# Designing a minibinder for a halobacterial ACT domain

The binder covered a strand of an ACT domain-containing protein from Halobacteria, together with neighbouring loops and the start of a helix. This surface combines hydrophobic side chains, exposed backbone and charged groups. Structures and outcomes alike were computed, with binding judged from predicted interfaces and never measured.

Target sequence: MSVQLARLADASMTVAVSRAAPGDLAAGVETKLSRIDGVRAVESQELCGLQPGLNDVAVEVEVTLALDADLPDEPSAVADALEDAFGVSAVTVEATRGVPPDPADGAAADVV

Starting 75-residue binder: PHHYILYYILGGQSEEVKDAVLNLFKKHGADLENPTVKEAEKVRDSVLKKGKDSKLTKRILRVLNMIIRWLEANQ

The predicted pose of the binder on its target:
């Protein structure tokens, strides 16, 4: 019964991005989050704040992530999985969605 | 290297916010490639004084504060 439905998570978090990372700050956040097991894509992001450090920047972001079907649906379980990633902390998952689709919230219900 | 600090931070913002911030820096005669902390603070103070109480203004201020924090750490 696992149809190819988009599973989206709206989350806030702090992501450490290397000062040496290529591209702009948002690209650095996207690259780091996209490499996390279970994250298929960063569908949207908004940079909310930053704390420059010696070798990296701690970036506060609000994101919508497209997730693999393998991840649990529970927001706290998704947050725990995201926090396991190096440089990702203070994760709050506000909502997950994918059954039913949520077009009113601008969900990117596309191929995964 | 990131030669254009404004674009480094603005890359994650909507076009509306990007355009507003860039136009504000231009209006205040700030160097778009290498603004100073004082230049960025003048832009922020202008928005605080003259800006409408709107969601757009709040996002612009958030971005300006991020720019100022970056510039302060990298002077």
């Amino acid at each position: 019964m696992s149809v190819q439905l988009a599973r989206l998570a709206d989350a806030s978090m702090t992501v450490a991005v290397s000062r040496a990372a290529p591209g702009d700050l948002a690209a650095g956040v996207e690259t780091k989050l996209s490499r996390i097991d279970g994250v298929r894509a960063v569908e949207s992001q908004e940079l909310c704040g930053l704390q420059p450090g010696l070798n990296d920047v701690a970036v506060e972001v609000e994101v919508t992530l497209a997730l693999d079907a393998d991840l649990p649906d529970e927001p706290s379980a998704v947050a725990d999985a995201l926090e396991d990633a190096f440089g990702v902390s203070a994760v709050t998952v506000e909502a997950t969605r994918g059954v039913p689709p949520d077009p009113a919230d601008g969900a990117a219900a596309d191929v995964v | 290297p990131h030669h254009y600090i404004l674009y480094y931070i603005l890359g994650g913002q909507s076009e509306e916010v990007k355009d507003a911030v860039l136009n504000l820096f231009k209006k205040h005669g700030a160097d778009l490639e290498n603004p100073t902390v004082k230049e960025a603070e003048k832009v922020r103070d202008s928005v605080l004084k003259k800006g409408k109480d709107s969601k757009l203004t709040k996002r612009i201020l958030r971005v300006l504060n991020m720019i100022i924090r970056w510039l302060e750490a990298n002077q």

In the binder's first helix, Tyr8 lay against target Asp24 and Leu25, and Ile9 against target Leu50. Gln13, in the following loop, hydrogen-bonded to the target's Leu47 backbone. The binder's fourth helix ran from target Glu46 past Pro52 to Arg19. All mutations below were in the binder, each mutant being built from and compared with the best so far, the working design.

## 1. His2Val, Arg62Phe

His2Val with Arg62Phe was predicted to diminish binding sharply. No reliable pose emerged. His2, near the N-terminus, had no steady contact, but Arg62 in the fourth helix had formed a salt bridge with target Glu46 and rested on Cys48. Phenylalanine cannot pair charges, a plausible cause.

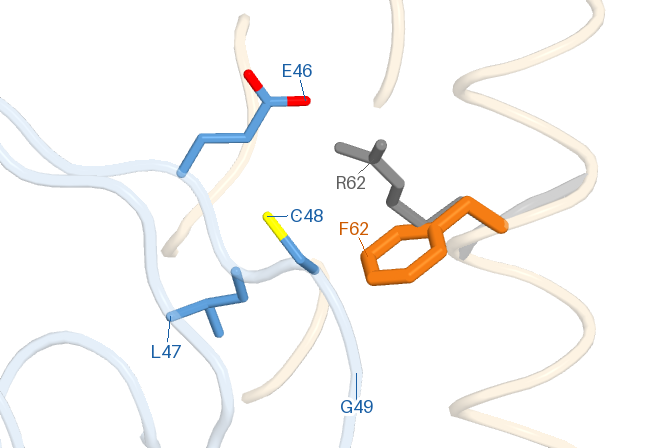
Arg62Phe overlaid on the earlier pose near target Glu46 and Cys48, with the old side chain gray, the new orange and target residues blue. Dashes in these pictures mark polar contacts in a single prediction; only those that persist from model to model count as bonds in the text.

## 2. Arg59Phe, Arg62Leu, Arg69Gly

Predicted binding was far weaker with Arg59Phe, Arg62Leu and Arg69Gly. The binder could not be placed confidently. Its fourth helix lost the arginines that had grazed target Glu46, paired with it and hydrogen-bonded to target Gln51, respectively. Glycine may also have loosened the helix.

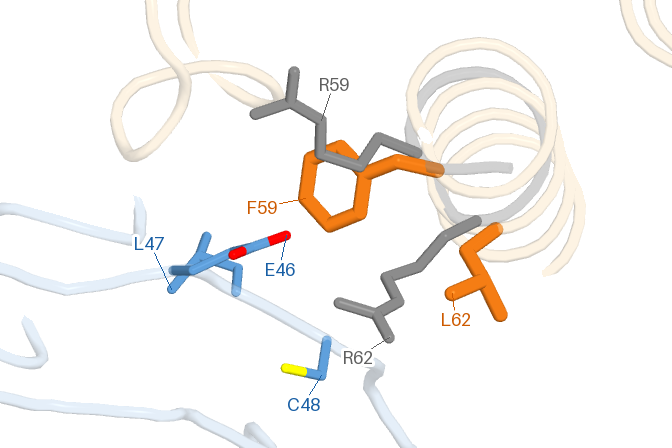
Arg59Phe and Arg62Leu overlaid on the earlier pose near target Glu46 and Cys48.

## 3. Tyr8Phe, Gly12Ile

Tyr8Phe and Gly12Ile together were expected to hurt badly. The pose became uncertain. Phenylalanine kept the ring that had met target Asp24 and Leu25 but lacked the hydroxyl. Gly12 had only brushed target Ala26 and Gln45, yet isoleucine may have crowded its loop.

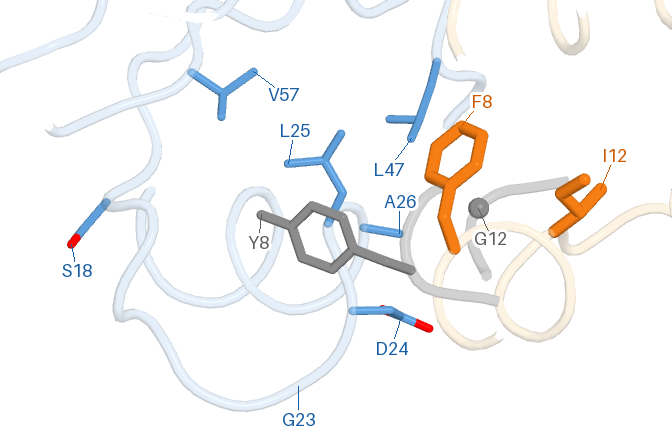
Tyr8Phe and Gly12Ile overlaid on the earlier pose near target Asp24, Leu25 and Leu47.

## 4. Ile9Glu, Met66Glu

The mutant carrying Ile9Glu and Met66Glu was predicted to bind far more weakly. No dependable complex was modelled. Ile9 had touched target Leu50, while Met66 in the fourth helix covered target Leu47 through Leu50. Burying carboxylates against this nonpolar patch would probably be costly.

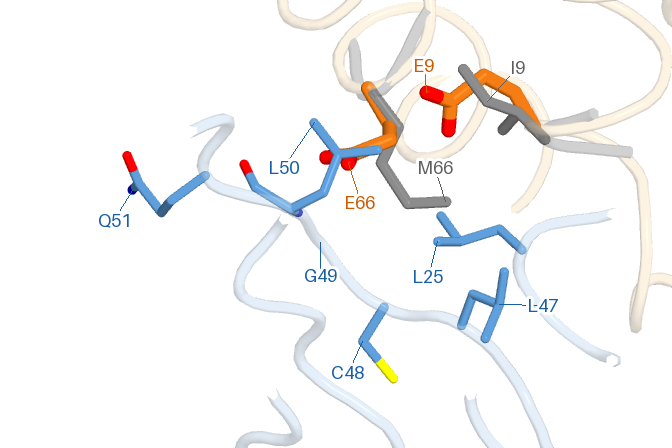
Ile9Glu and Met66Glu overlaid on the earlier pose near target Leu47 and Leu50.

## 5. Gly11Pro, Trp70Met

Gly11Pro with Trp70Met was predicted to boost binding greatly. In the loop, Pro11 settled against target Asp24, which glycine had scarcely reached. In the fourth helix, Met70 kept tryptophan's contacts with target Pro52 and Val57, exchanging Arg19 for Leu50.

Binder Gly12 gained a backbone hydrogen bond with target Leu47, and binder Arg69 now bonded to the target's Leu50 backbone and leaned on Pro52. A stiffer loop and a slimmer hydrophobic side chain may both have improved the fit, though neither was tested alone. This became the working design.

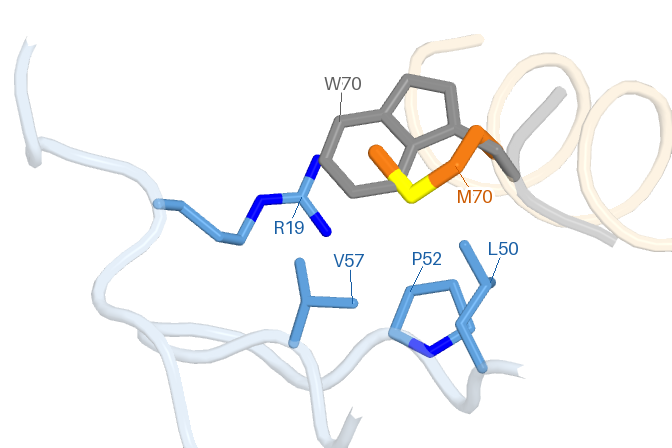
Trp70Met beside target Arg19, Leu50, Pro52 and Val57.

## 6. Tyr8Arg, Arg69Tyr

Tyr8Arg plus Arg69Tyr was predicted to be very damaging. Arg8 kept the backbone bond to target Leu25 and reached the backbone of target Arg19, Ala21 and Gly23, but lost tyrosine's packing. Tyr69 still touched target Pro52 without bonding to Leu50. The new hydrogen bonds, including one from binder Ala73 to target Arg19, apparently could not compensate.

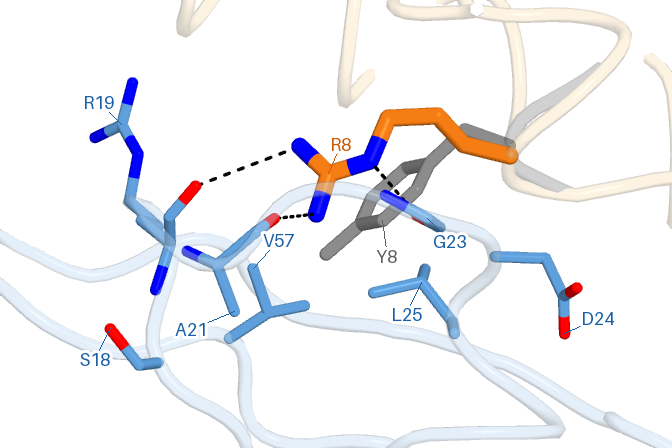
Tyr8Arg near target Arg19, Ala21, Gly23 and Leu25.

## 7. Tyr8Phe, Arg59Tyr

With Tyr8Phe and Arg59Tyr, predicted binding was much weaker. Placement was unreliable. In the working design Arg59 formed a salt bridge with target Glu46, which tyrosine cannot reproduce. The missing hydroxyl at binder position 8 may also have mattered.

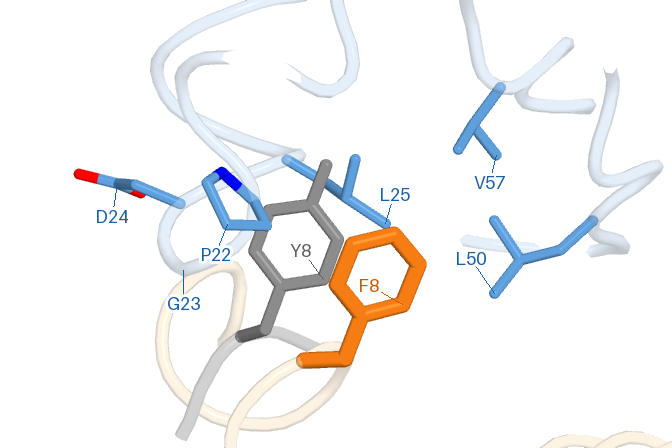
Tyr8Phe near target Asp24 and Leu25.

## 8. Tyr8Asp, Met70Ile

Tyr8Asp and Met70Ile were predicted to diminish binding substantially. Asp8 touched and hydrogen-bonded to target Gly23 and Leu25, while Ile70 retained target Leu50 and Pro52 but missed Val57. The binder shifted, gaining contacts with target Leu25, Leu47 and Glu62, but Pro11 left target Asp24, and Arg69 and Ala73 left target Pro52. The shorter side chains may have seated it less well.

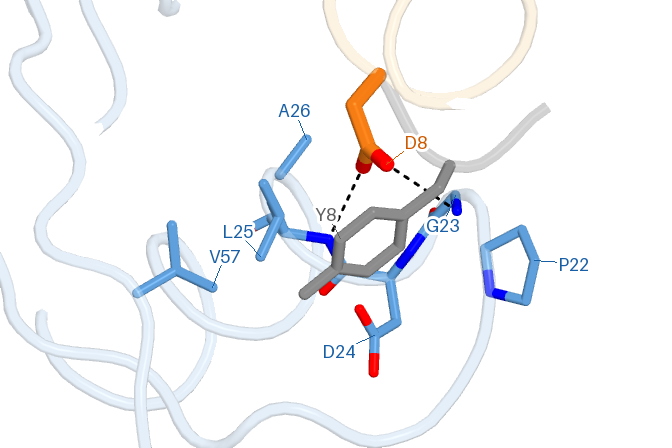
Tyr8Asp near target Gly23, Asp24 and Leu25.

## 9. Pro1Val, Ile9Leu, Arg62His

Combining Pro1Val, Ile9Leu and Arg62His was expected to hurt severely. No trustworthy pose resulted. Pro1 had no steady contact, and leucine reshaped the side chain facing target Leu50. Histidine, shorter than arginine and mostly neutral, was probably a poor partner for target Glu46.

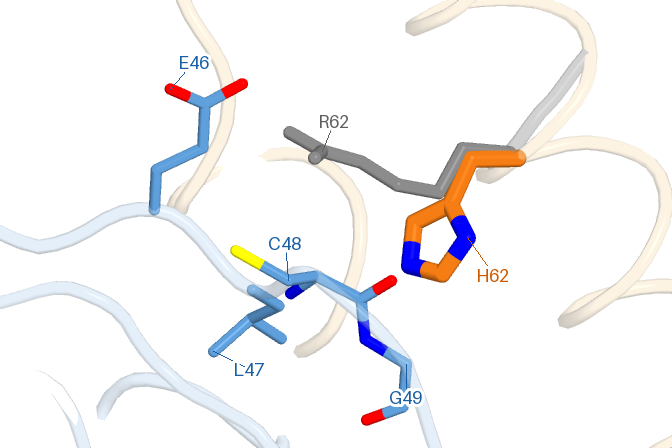
Arg62His overlaid on the earlier pose near target Glu46 and Cys48.

## 10. Pro1Leu, Ile9Thr

The Pro1Leu, Ile9Thr mutant was predicted to bind much more weakly. Position 1 stayed free of steady contacts, while Thr9 only skimmed target Leu47 and Leu50. Losing isoleucine's hydrophobic packing against the latter was the likelier cause.

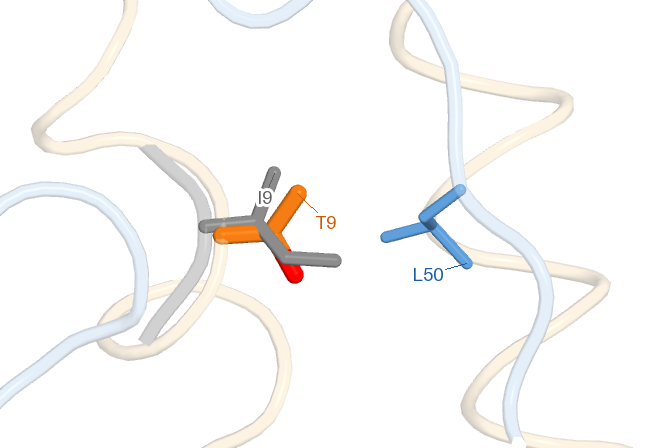
Ile9Thr beside target Leu50.

## 11. Arg59Tyr, Arg69Tyr

Arg59Tyr with Arg69Tyr was predicted to be highly damaging. The binder's position was left unresolved. Its arginines had held target Glu46 and the Leu50 backbone, and rigid, neutral tyrosines presumably lacked the charge and flexibility to replace them.

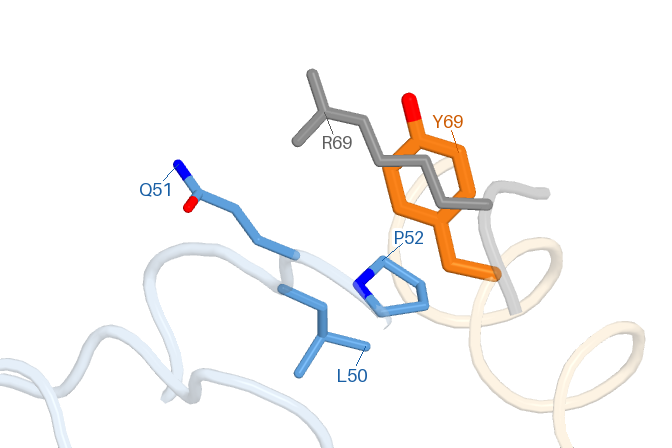
Arg69Tyr near target Leu50, Gln51 and Pro52.

## 12. Ser46Ala, Lys52Leu, Val63Ala

Ser46Ala, Lys52Leu and Val63Ala together were predicted to be advantageous. These binder positions, in the third helix, a loop and the fourth helix, made no steady target contact before or after, so contacts do not explain the gain. Alanine favors helices and may have steadied the fold. All three mutations joined the working design.

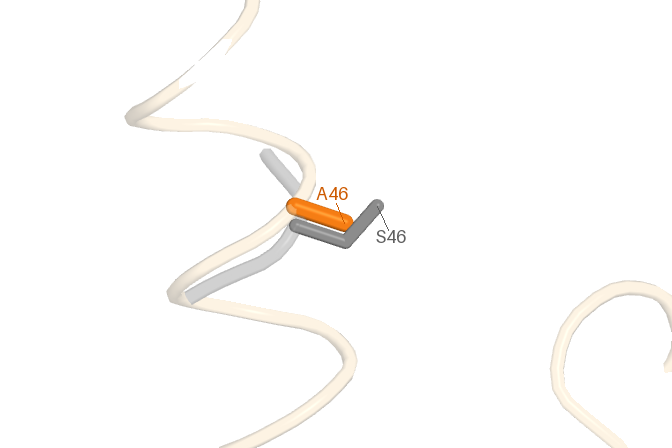
Ser46Ala, with no target residue close enough to draw.

## 13. Arg69Lys, Met70Leu, Ala73Leu

Predicted binding became far weaker with Arg69Lys, Met70Leu and Ala73Leu. Lys69 preserved the bond to the target's Leu50 backbone and lay against that residue. Leu73 added target Arg19 to its Pro52 contact, and binder Arg62 gained a salt bridge with target Glu62. However, Leu70 lost target Pro52 and Val57 and hardly reached Leu50, suggesting that methionine's packing counted for more than these additions.

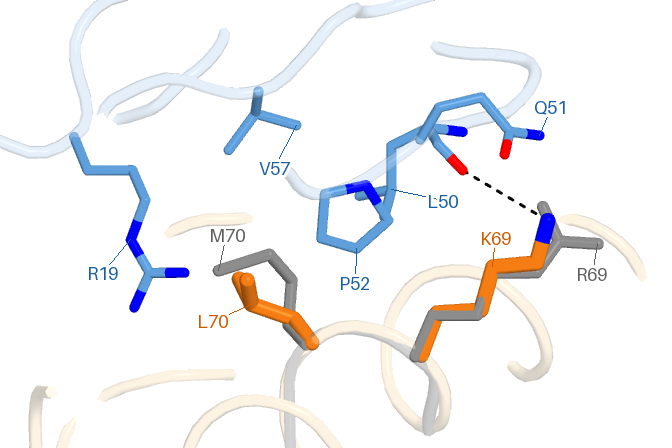
Arg69Lys and Met70Leu near target Leu50, Pro52 and Val57.

## 14. Tyr8Val, Gly12Phe, Gln13Leu

Tyr8Val, Gly12Phe and Gln13Leu were predicted to diminish binding heavily. No credible pose was found. Valine removed the ring beside target Leu25, and both loop positions that had bonded to the target's Leu47 backbone changed. Phenylalanine may have obstructed the approach, and leucine's side chain cannot hydrogen-bond.

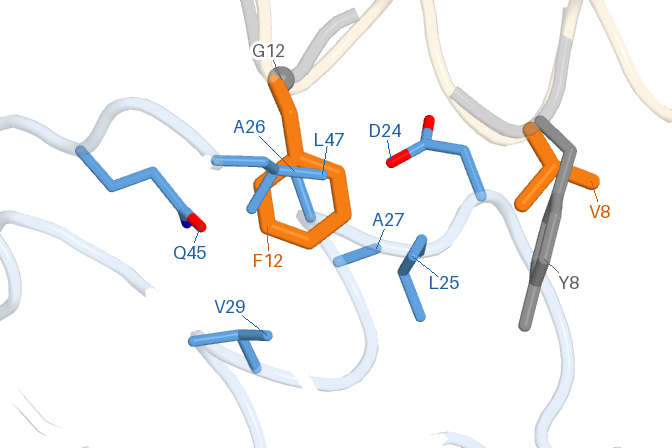
Tyr8Val and Gly12Phe overlaid on the earlier pose near target Leu25, Ala26 and Leu47.

## 15. Gln13Ile, Arg62Met

Gln13Ile alongside Arg62Met was expected to hurt greatly. The modelled placement was doubtful. Both replacements were nonpolar, removing the amide that bonded to target Leu47 and a charge that paired with target Glu46. Either loss could have contributed.

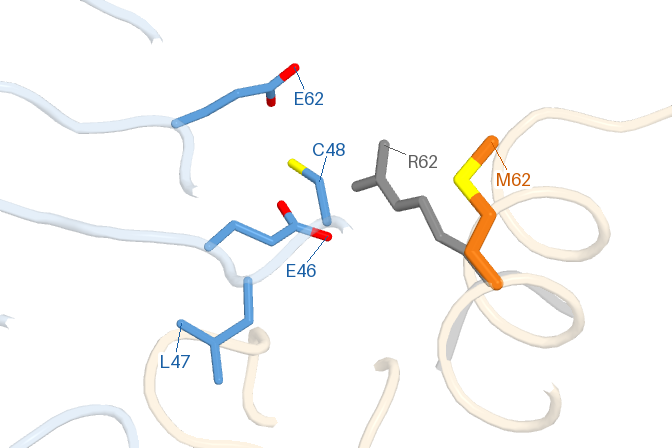
Arg62Met overlaid on the earlier pose near target Glu46, Cys48 and Glu62.

## 16. Gly12Trp, Gln13Lys

With Gly12Trp and Gln13Lys, the binder was predicted to bind far more weakly. It had no well-defined pose. Tryptophan may have been too bulky where glycine met the target's Leu47 backbone, and lysine, unlike glutamine, cannot accept a hydrogen bond through its side chain.

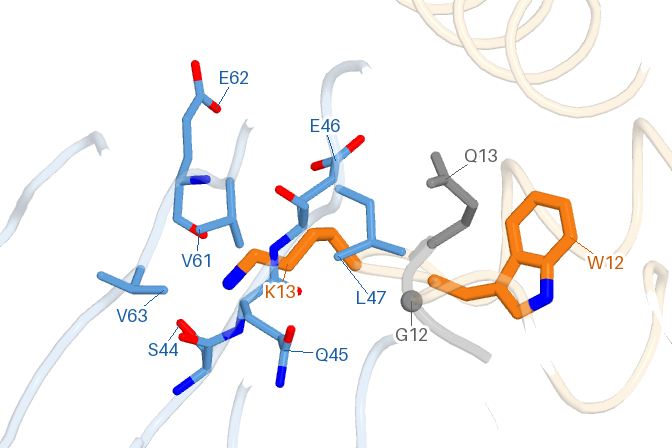
Gly12Trp and Gln13Lys overlaid on the earlier pose near target Gln45, Glu46 and Leu47.

## 17. Pro11Lys, Met66Tyr

Pro11Lys and Met66Tyr made predicted binding much weaker. The complex could not be modelled reliably. Lysine removed the rigid ring beside target Asp24, while tyrosine may have fitted poorly where flexible methionine followed target Leu47 through Leu50.

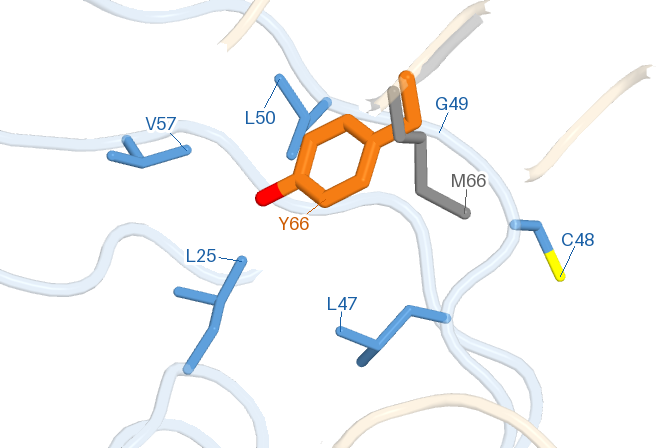
Met66Tyr overlaid on the earlier pose near target Leu47, Cys48, Gly49 and Leu50.

## The final design

The best design was mutant 12, carrying Gly11Pro, Ser46Ala, Lys52Leu, Val63Ala and Trp70Met. Its modelled interface was confident, and its predicted binding far stronger than at the start.

Final sequence: PHHYILYYILPGQSEEVKDAVLNLFKKHGADLENPTVKEAEKVRDAVLKKGLDSKLTKRILRALNMIIRMLEANQ

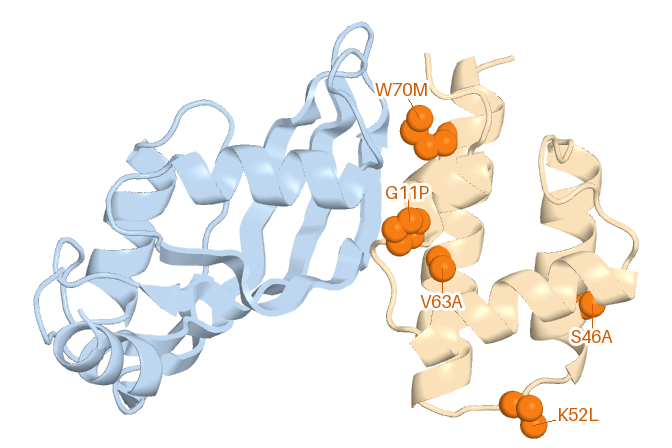
The final complex, with the target pale blue, the binder pale orange and side chains differing from the start as orange spheres.

## What this target wants

Because mutations came in groups, single-position preferences remain inferences. The predictions favor a hydrophobic centre, with binder Ile9, Met66 and Met70 around target Leu50, and Met70 extending to Pro52 and Val57. Beside it, they favor Tyr8 and Pro11 against the target's Asp24 region, and a small Gly12 and polar Gln13 meeting the target's Leu47 backbone.

Along the binder's fourth helix, they favor Arg59 and Arg62 for target Glu46, Arg69 for the Leu50 backbone, a small Ala73 against Pro52 and Asn74 bonding to Arg19. They argue against polar side chains in the centre, bulk at binder position 12, neutral replacements for those arginines, and trading hydrophobic packing for extra polar contacts.